# Shaping a Nanobody Interface with the Copper Chaperone PCu(A)C

The starting design was a 124-residue nanobody set against the copper chaperone PCu(A)C from Thermanaerothrix. All complexes described here were modeled, and all binding outcomes were predicted from those models rather than measured.

Target sequence: MLTSSSSHDSHSMNPQAESTETTSTAVYMVIRNLGRTPDRLVEVSTDMAAKSEIHQTVRSGDMMQMQPISALEIPPQGEVRLEPGGYHIMLMGLRQSLRVGDSLILTLNFEKSGRVEVKVTVRQP

Starting binder: EVQLVESGGGLVKPGGSLRLSCAASGFSISDYGLAWFRQAPGKEREFVSAISNGGSTDYADSVKGRFTISRDNAKNSLYLQMNSLRAEDTAVYYCAAFNILIEGGLTGSNFGYWGQGTLVTVSS

Predicted complex (target, then binder):
Amino acid sequence: MLTSSSSHDSHSMNPQAESTETTSTAVYMVIRNLGRTPDRLVEVSTDMAAKSEIHQTVRSGDMMQMQPISALEIPPQGEVRLEPGGYHIMLMGLRQSLRVGDSLILTLNFEKSGRVEVKVTVRQP
Amino acid sequence: EVQLVESGGGLVKPGGSLRLSCAASGFSISDYGLAWFRQAPGKEREFVSAISNGGSTDYADSVKGRFTISRDNAKNSLYLQMNSLRAEDTAVYYCAAFNILIEGGLTGSNFGYWGQGTLVTVSS
């Protein structure tokens, strides 16, 4: 592994979606930029959802709000963690229920590095 | 033209050592993370070691303590020192350069560059 955020849980290192019986779910992952220039995640898509958005959780006083963002900058020689309470990908209009053990393919479009397909596994919330 | 070219493979007895080199041309490795992968006959390509553009290293458990990755940005080259070689280290070894990594493995054909490989055979 190129990096580790925890000594306890290698499962949290892989792309994951939360299981759900509703039509929306969050996807979490760690994105690393190994280059010297910033890159930006500008689009996300999957055949399993009608719409995909990049969201940021923002504290406003005593409340937490989720806001869509048009792009997520990945700093040079650094990383961005998509995790509960922070940045995440929201899949909306799911074409079927997601159960633990299912997987789906998510296409991430980076402004400079182009399209990256990732396999996302479904886990408990 | 962009190329990564591995060299230094060969036949070696168990317990021996080899040093692999990977020379880059047409681009500067200073802007990239670099990695070694290997593929044994009939098996999937597997991660061996990586080194960030900042010099941080990582190793597969099967090679920790025996293999050492290094880079020399001035020579535009990546190296793998392989000591205490075992029969299971027999494989074609590939170097690669990457900019974006989604944690959970290097599967990496979407971006970056790959070499053509160098064969390492460990046999009595």
């Amino acid at each position: 592994m190129l990096t580790s955020s925890s000594s306890h849980d290698s499962h949290s290192m892989n792309p994951q979606a939360e299981s759900t019986e509703t039509t929306s779910t969050a996807v979490y992952m760690v994105i690393r930029n190994l280059g010297r220039t910033p890159d930006r995640l500008v689009e996300v898509s999957t055949d399993m959802a009608a719409k995909s958005e990049i969201h940021q959780t923002v504290r406003s006083g005593d409340m937490m709000q989720m806001q869509p963002i048009s792009a997520l900058e990945i700093p040079p020689q650094g990383e961005v963690r998509l995790e509960p309470g922070g940045y995440h990908i929201m899949l909306m209009g799911l074409r079927q229920s997601l159960r633990v053990g299912d997987s789906l393919i998510l296409t991430l479009n980076f402004e400079k590095s182009g399209r990256v397909e990732v396999k996302v596994t479904v886990r408990q919330p | 033209e962009v190329q990564l070219v591995e060299s230094g493979g060969g036949l070696v007895k168990p317990g021996g050592s080899l040093r692999l080199s990977c020379a880059a041309s047409g681009f500067s490795i200073s802007d990239y993370g670099l990695a070694w992968f290997r593929q044994a006959p009939g098996k999937e390509r597997e991660f061996v070691s990586a080194i960030s553009n900042g010099g941080s290293t990582d190793y597969a458990d099967s090679v920790k303590g025996r293999f050492t990755i290094s880079r020399d940005n001035a020579k535009n080259s990546l190296y793998l020192q392989m000591n205490s070689l075992r029969a299971e280290d027999t494989a074609v070894y590939y170097c690669a350069a990457f900019n974006i990594l989604i944690e959970g493995g290097l599967t990496g054909s979407n971006f970056g560059y790959w070499g053509q490989g160098t064969l390492v055979t460990v046999s009595s």

Residues are numbered sequentially along each chain, not by an antibody scheme. The binder's CDR3 loop lay along a target strand, with Asn99, Leu101 and Glu103 pairing backbone to backbone with target Leu34, Arg32 and Val30. Between them, binder Ile100 and Ile102 rested on largely nonpolar side chains. Binder Asn110 and Phe111 touched target Val116, while Ser30 and Asp31 of CDR1 engaged target Arg36.

Each step modified the parent sequence, meaning the best design up to that point.

## 1. Asparagine 53 to valine

In CDR2, Asn53 only grazed target Leu34, Gly35, Arg36 and Gln77. The predicted affinity of the valine variant, set against the parent sequence, came out ahead, and the swap was kept.

Val53 nestled against target Gly35, Arg36 and Gln77 and formed a backbone hydrogen bond with Leu34. Its compact, branched side chain probably seated CDR2 more closely. Elsewhere, binder Gly54 hydrogen-bonded to target Gln77 and framework Glu44 formed a salt bridge with target Lys119, although binder Asp31 lost its bridge to Arg36.

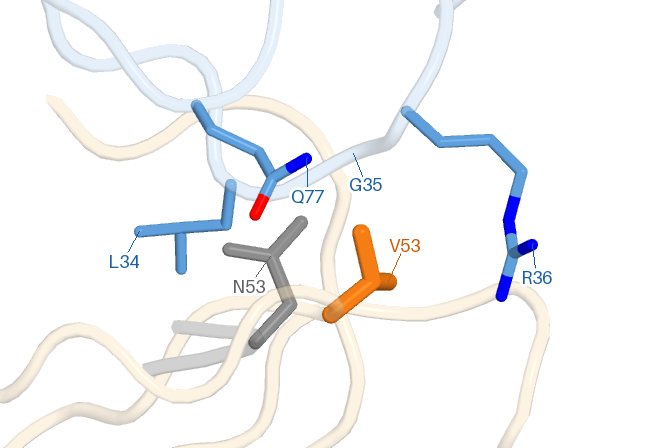
Asparagine 53 (gray) to valine (orange), with target Leu34, Gly35, Arg36 and Gln77 in blue. Throughout, dashed lines are the polar contacts of just the one model drawn; the description keeps to bonds found in a majority of the models.

## 2. Serine 109 to asparagine

Ser109 of CDR3 lightly touched target Glu117. Once asparagine was introduced, the nanobody became a weaker binder in the prediction. Asn109 merely brushed target Val116, and such marginal contacts did not explain the loss.

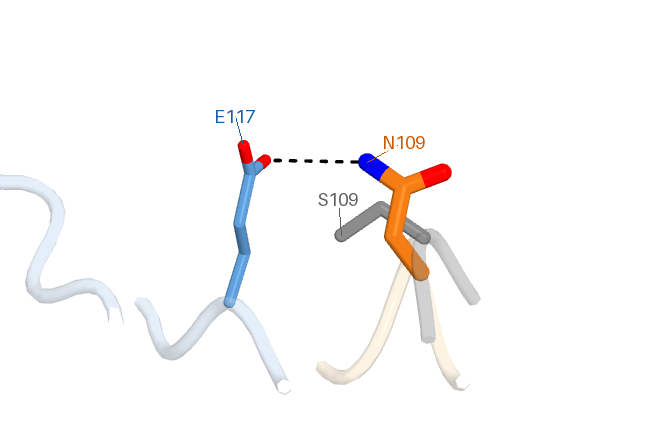
Serine 109 to asparagine, beside target Glu117.

## 3. Glycine 104 to serine

Gly104 of CDR3 sat just within reach of target Asn14 and Pro15. The swap to serine greatly undermined the modeled interaction.

Ser104 instead grazed target Val118 and Lys119. Glycine can adopt backbone angles that other residues resist, so the loop may have needed that freedom here.

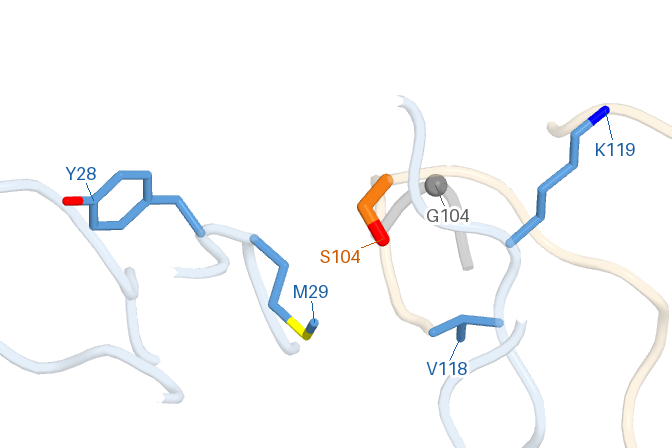
Glycine 104 to serine, with the old binder overlaid on the new pose near target Tyr28, Met29, Val118 and Lys119.

## 4. Glycine 104 to lysine

The same glycine, near target Asn14 and Pro15, was next given a long, positively charged side chain. With lysine, the binder was expected to bind less tightly.

Lys104 found no lasting partner, and neighboring Glu103 lost its packing against target Val30 and its salt bridge to Arg32. Binder Ile100 also left target Ser113, suggesting a disturbance that spread along the loop.

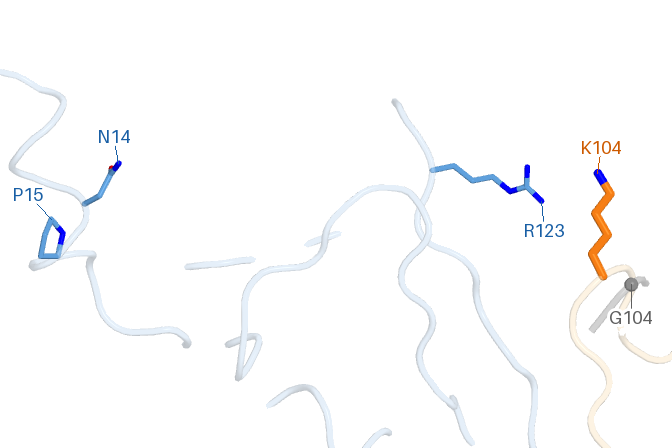
Glycine 104 to lysine, with target Asn14, Pro15 and Arg123.

## 5. Asparagine 99 to serine

Asn99 of CDR3 paired with the backbone of target Leu34 and leaned on Gly35. The binder carrying serine underperformed the parent sequence in predicted binding.

Ser99 retained the backbone bond but lost the Gly35 contact. The shorter side chain probably left a gap, which the returning salt bridge between binder Asp31 and target Arg36 did not offset.

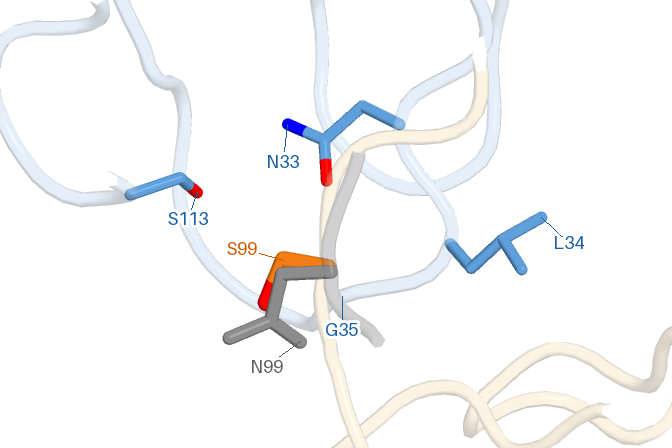
Asparagine 99 to serine, with target Asn33, Leu34, Gly35 and Ser113.

## 6. Glycine 33 to methionine

Gly33 of CDR1 made only glancing contact with target Leu34. The computed affinity of the methionine variant came out behind that of the parent sequence.

Met33 lay against target Leu2, and the binder shifted. New hydrogen bonds reached target Ser113 and Glu117, but CDR2 lost bonds to Leu34 and Gln77, and the framework salt bridge broke. Making room for methionine apparently cost more than the new contacts returned.

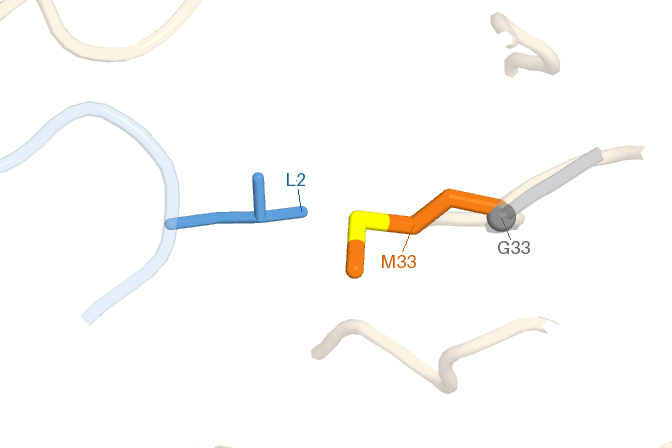
Glycine 33 to methionine, with the old binder overlaid on the new pose near target Leu2.

## 7. Isoleucine 100 to tryptophan

Ile100 of CDR3 fitted against target Asn33, Phe110 and Ser113. Once tryptophan replaced it, predicted binding became far weaker. The binder could no longer be placed reliably, perhaps because the broad indole ring did not fit a site suited to isoleucine.

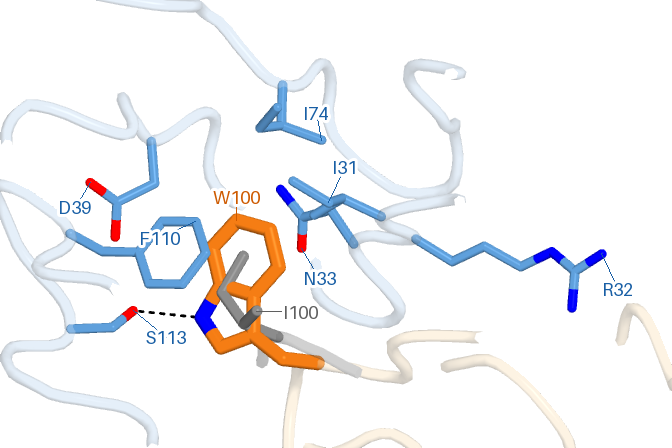
Isoleucine 100 to tryptophan, with target residues including Asn33, Phe110 and Ser113.

## 8. Isoleucine 100 to histidine

This step put a smaller, more polar ring in place of the isoleucine touching target Asn33, Phe110 and Ser113. Histidine severely undermined the computed interaction. Again no dependable complex emerged, suggesting that shape and nonpolar character mattered as well as size.

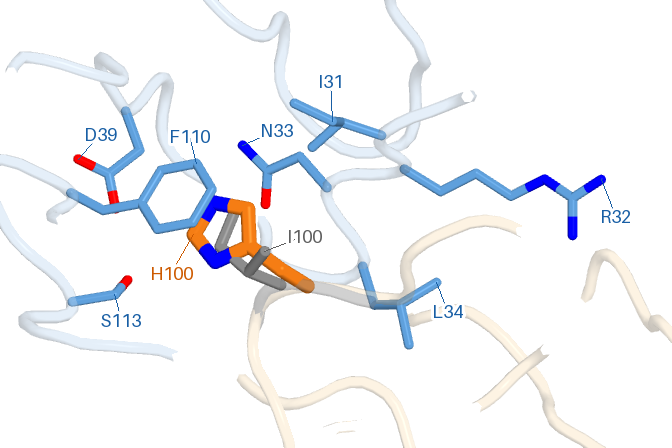
Isoleucine 100 to histidine, with target residues including Asn33, Asp39 and Phe110.

## 9. Isoleucine 102 to tyrosine and asparagine 110 to valine

In CDR3, Ile102 rested on target Met29, Ile31 and Val118, while Asn110 skimmed target Arg115 and Val116. With both swaps, the binder was expected to bind much less tightly.

Its position on the target became uncertain. Tyrosine may have crowded the nonpolar patch, but the effects of the two swaps could not be separated.

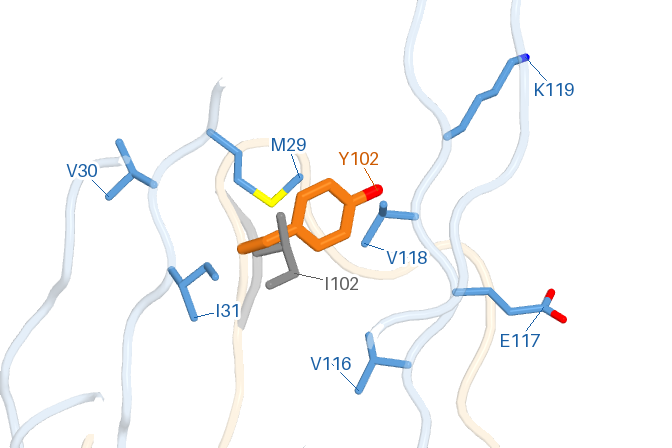
Isoleucine 102 to tyrosine, with target residues including Met29, Ile31 and Val118.

## 10. Glycine 55 to arginine

Gly55 of CDR2 scarcely reached target Gln77. The binder carrying arginine fell short of the parent sequence in modeled binding. Arg55 made similarly faint contact, leaving no evident reason for the decline.

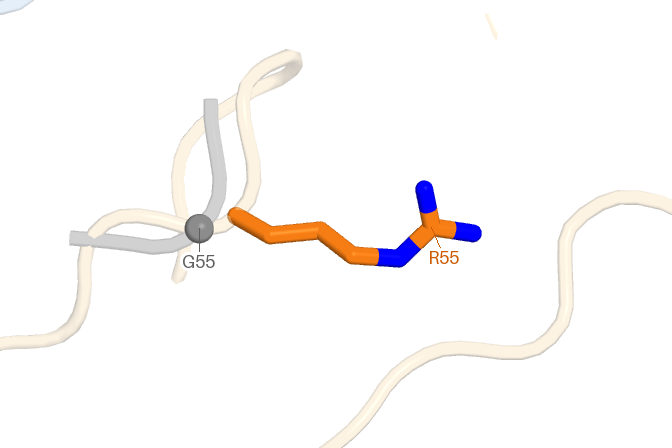
Glycine 55 to arginine, with no target residue close enough to draw.

## 11. Isoleucine 102 to threonine

Binder Ile102, lying on target Met29, Ile31 and Val118, was now swapped alone. The predicted affinity of the threonine variant came out far behind that of the parent sequence.

No trustworthy arrangement was found. Threonine keeps isoleucine's branching but is shorter and carries a hydroxyl, so the patch probably required more hydrocarbon surface.

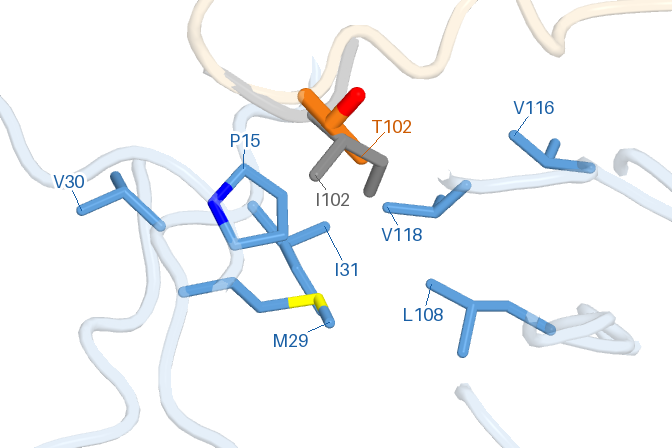
Isoleucine 102 to threonine, with target residues including Met29, Ile31, Leu108 and Val118.

## 12. Glycine 104 to methionine

Binder Gly104, at the fringe of target Asn14 and Pro15, received a flexible nonpolar side chain. Once methionine was introduced, the nanobody became a far weaker binder by prediction, with no well-defined placement.

Small polar, charged and nonpolar replacements had all lost ground, which pointed toward a backbone requirement for glycine.

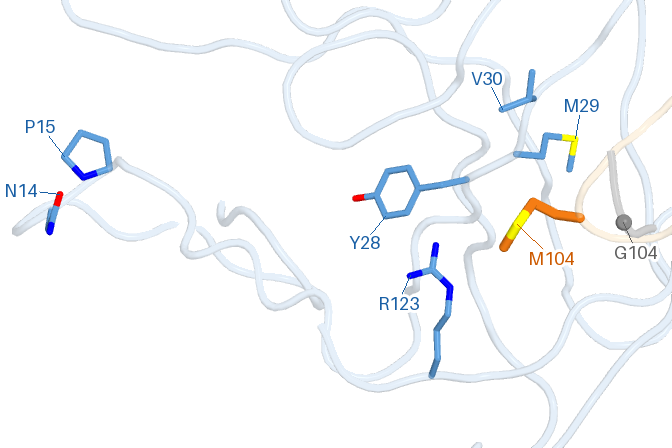
Glycine 104 to methionine, with target residues including Asn14, Pro15 and Tyr28.

## 13. Aspartate 31 to glutamine and isoleucine 100 to methionine

Asp31 of CDR1 had no persistent contact in the parent sequence, whereas Ile100 met target Asn33, Phe110 and Ser113. Together, the swaps greatly undermined the predicted interaction.

The model gave no reliable contacts. The earlier results at position 100 made methionine the likelier cause, although neither swap was tested alone.

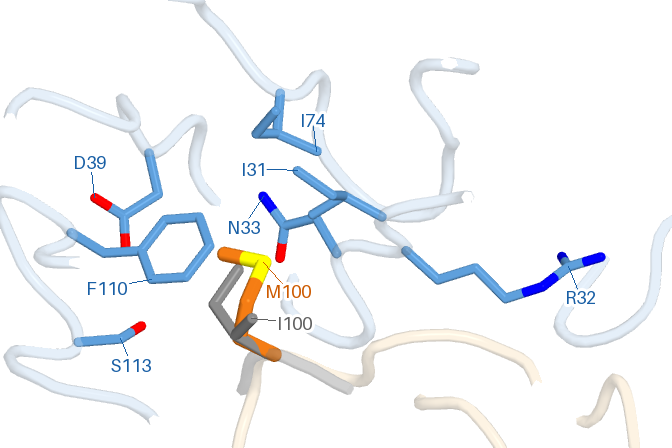
Isoleucine 100 to methionine, with target residues including Asn33, Phe110 and Ser113.

## 14. Aspartate 58 to tyrosine

Asp58 of CDR2 formed a salt bridge with target Arg32. With tyrosine, the binder was expected to bind more tightly, and this variant became the parent sequence.

Tyr58 lay against target Arg32 and Leu34. An aromatic ring can cover both arginine and leucine side chains, which plausibly outweighed the lost charge pair. The gain came despite other losses, including the backbone bond between binder Glu103 and target Val30.

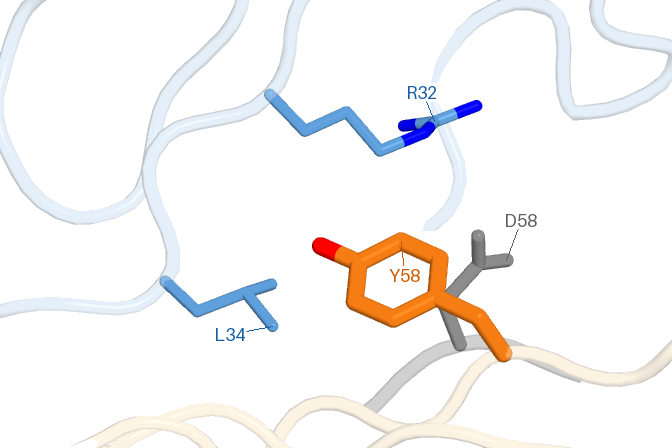
Aspartate 58 to tyrosine, with target Arg32 and Leu34.

## 15. Glutamate 103 to aspartate and phenylalanine 111 to asparagine

In CDR3, Glu103 hydrogen-bonded to target Ser12 and formed a salt bridge with Arg32, while Phe111 no longer held a steady contact. The binder carrying both swaps outperformed the parent sequence in predicted binding, and both were kept.

Asp103 preserved the salt bridge, packed against target Ser12, Val30 and Arg32, and restored the backbone bond to Val30. Asn111 hydrogen-bonded to the backbone of target Ser113. The shorter acid may have eased strand pairing, and the amide may have added an anchor, but neither could be credited separately.

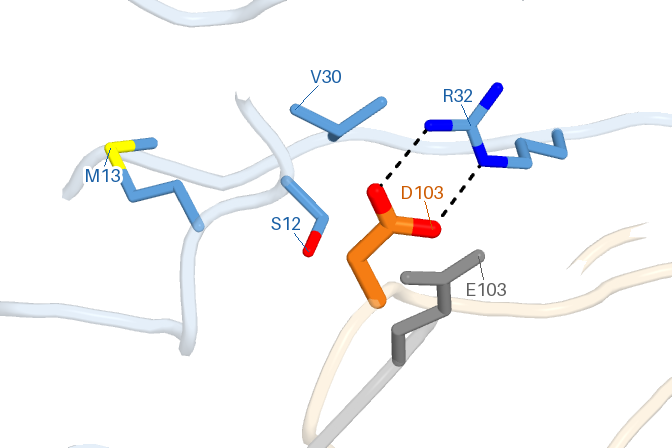
Glutamate 103 to aspartate, with target Ser12, Met13, Val30 and Arg32.

## The resulting design

The best design combined Val53, Tyr58, Asp103 and Asn111. It ranked far above the starting binder in predicted binding, and its interface was modeled with confidence.

Final binder: EVQLVESGGGLVKPGGSLRLSCAASGFSISDYGLAWFRQAPGKEREFVSAISVGGSTYYADSVKGRFTISRDNAKNSLYLQMNSLRAEDTAVYYCAAFNILIDGGLTGSNNGYWGQGTLVTVSS

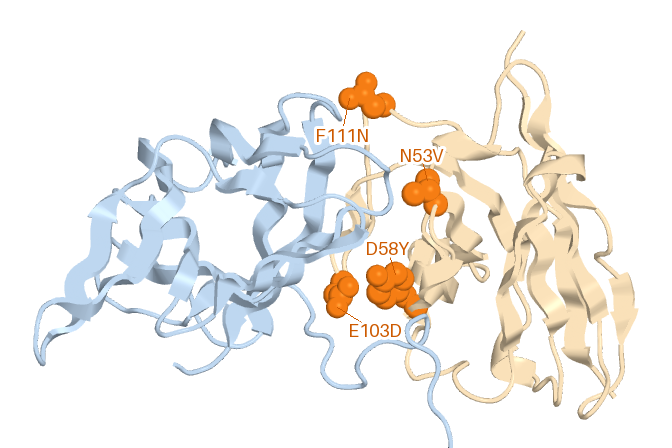
The whole final complex, with the target pale blue, the binder pale orange and side chains differing from the start as orange spheres.

## What this target wants from a binder

The predictions favored a CDR3 whose backbone paired with target Val30, Arg32 and Leu34, with isoleucines at binder positions 100 and 102 covering target Phe110, Met29 and Val118. They preferred asparagine over serine at binder position 99, and glycine at 104. Target Arg32 was best served by an aromatic ring at binder position 58 and an acid at 103, where aspartate was favored jointly with Asn111. A compact valine at binder position 53 suited the target loop from Leu34 to Arg36.

The predictions argued most strongly against rings at binder position 100, a small polar residue at 102 and replacing Gly104. They also disfavored long side chains at binder Gly33 and Gly55, and asparagine at 109.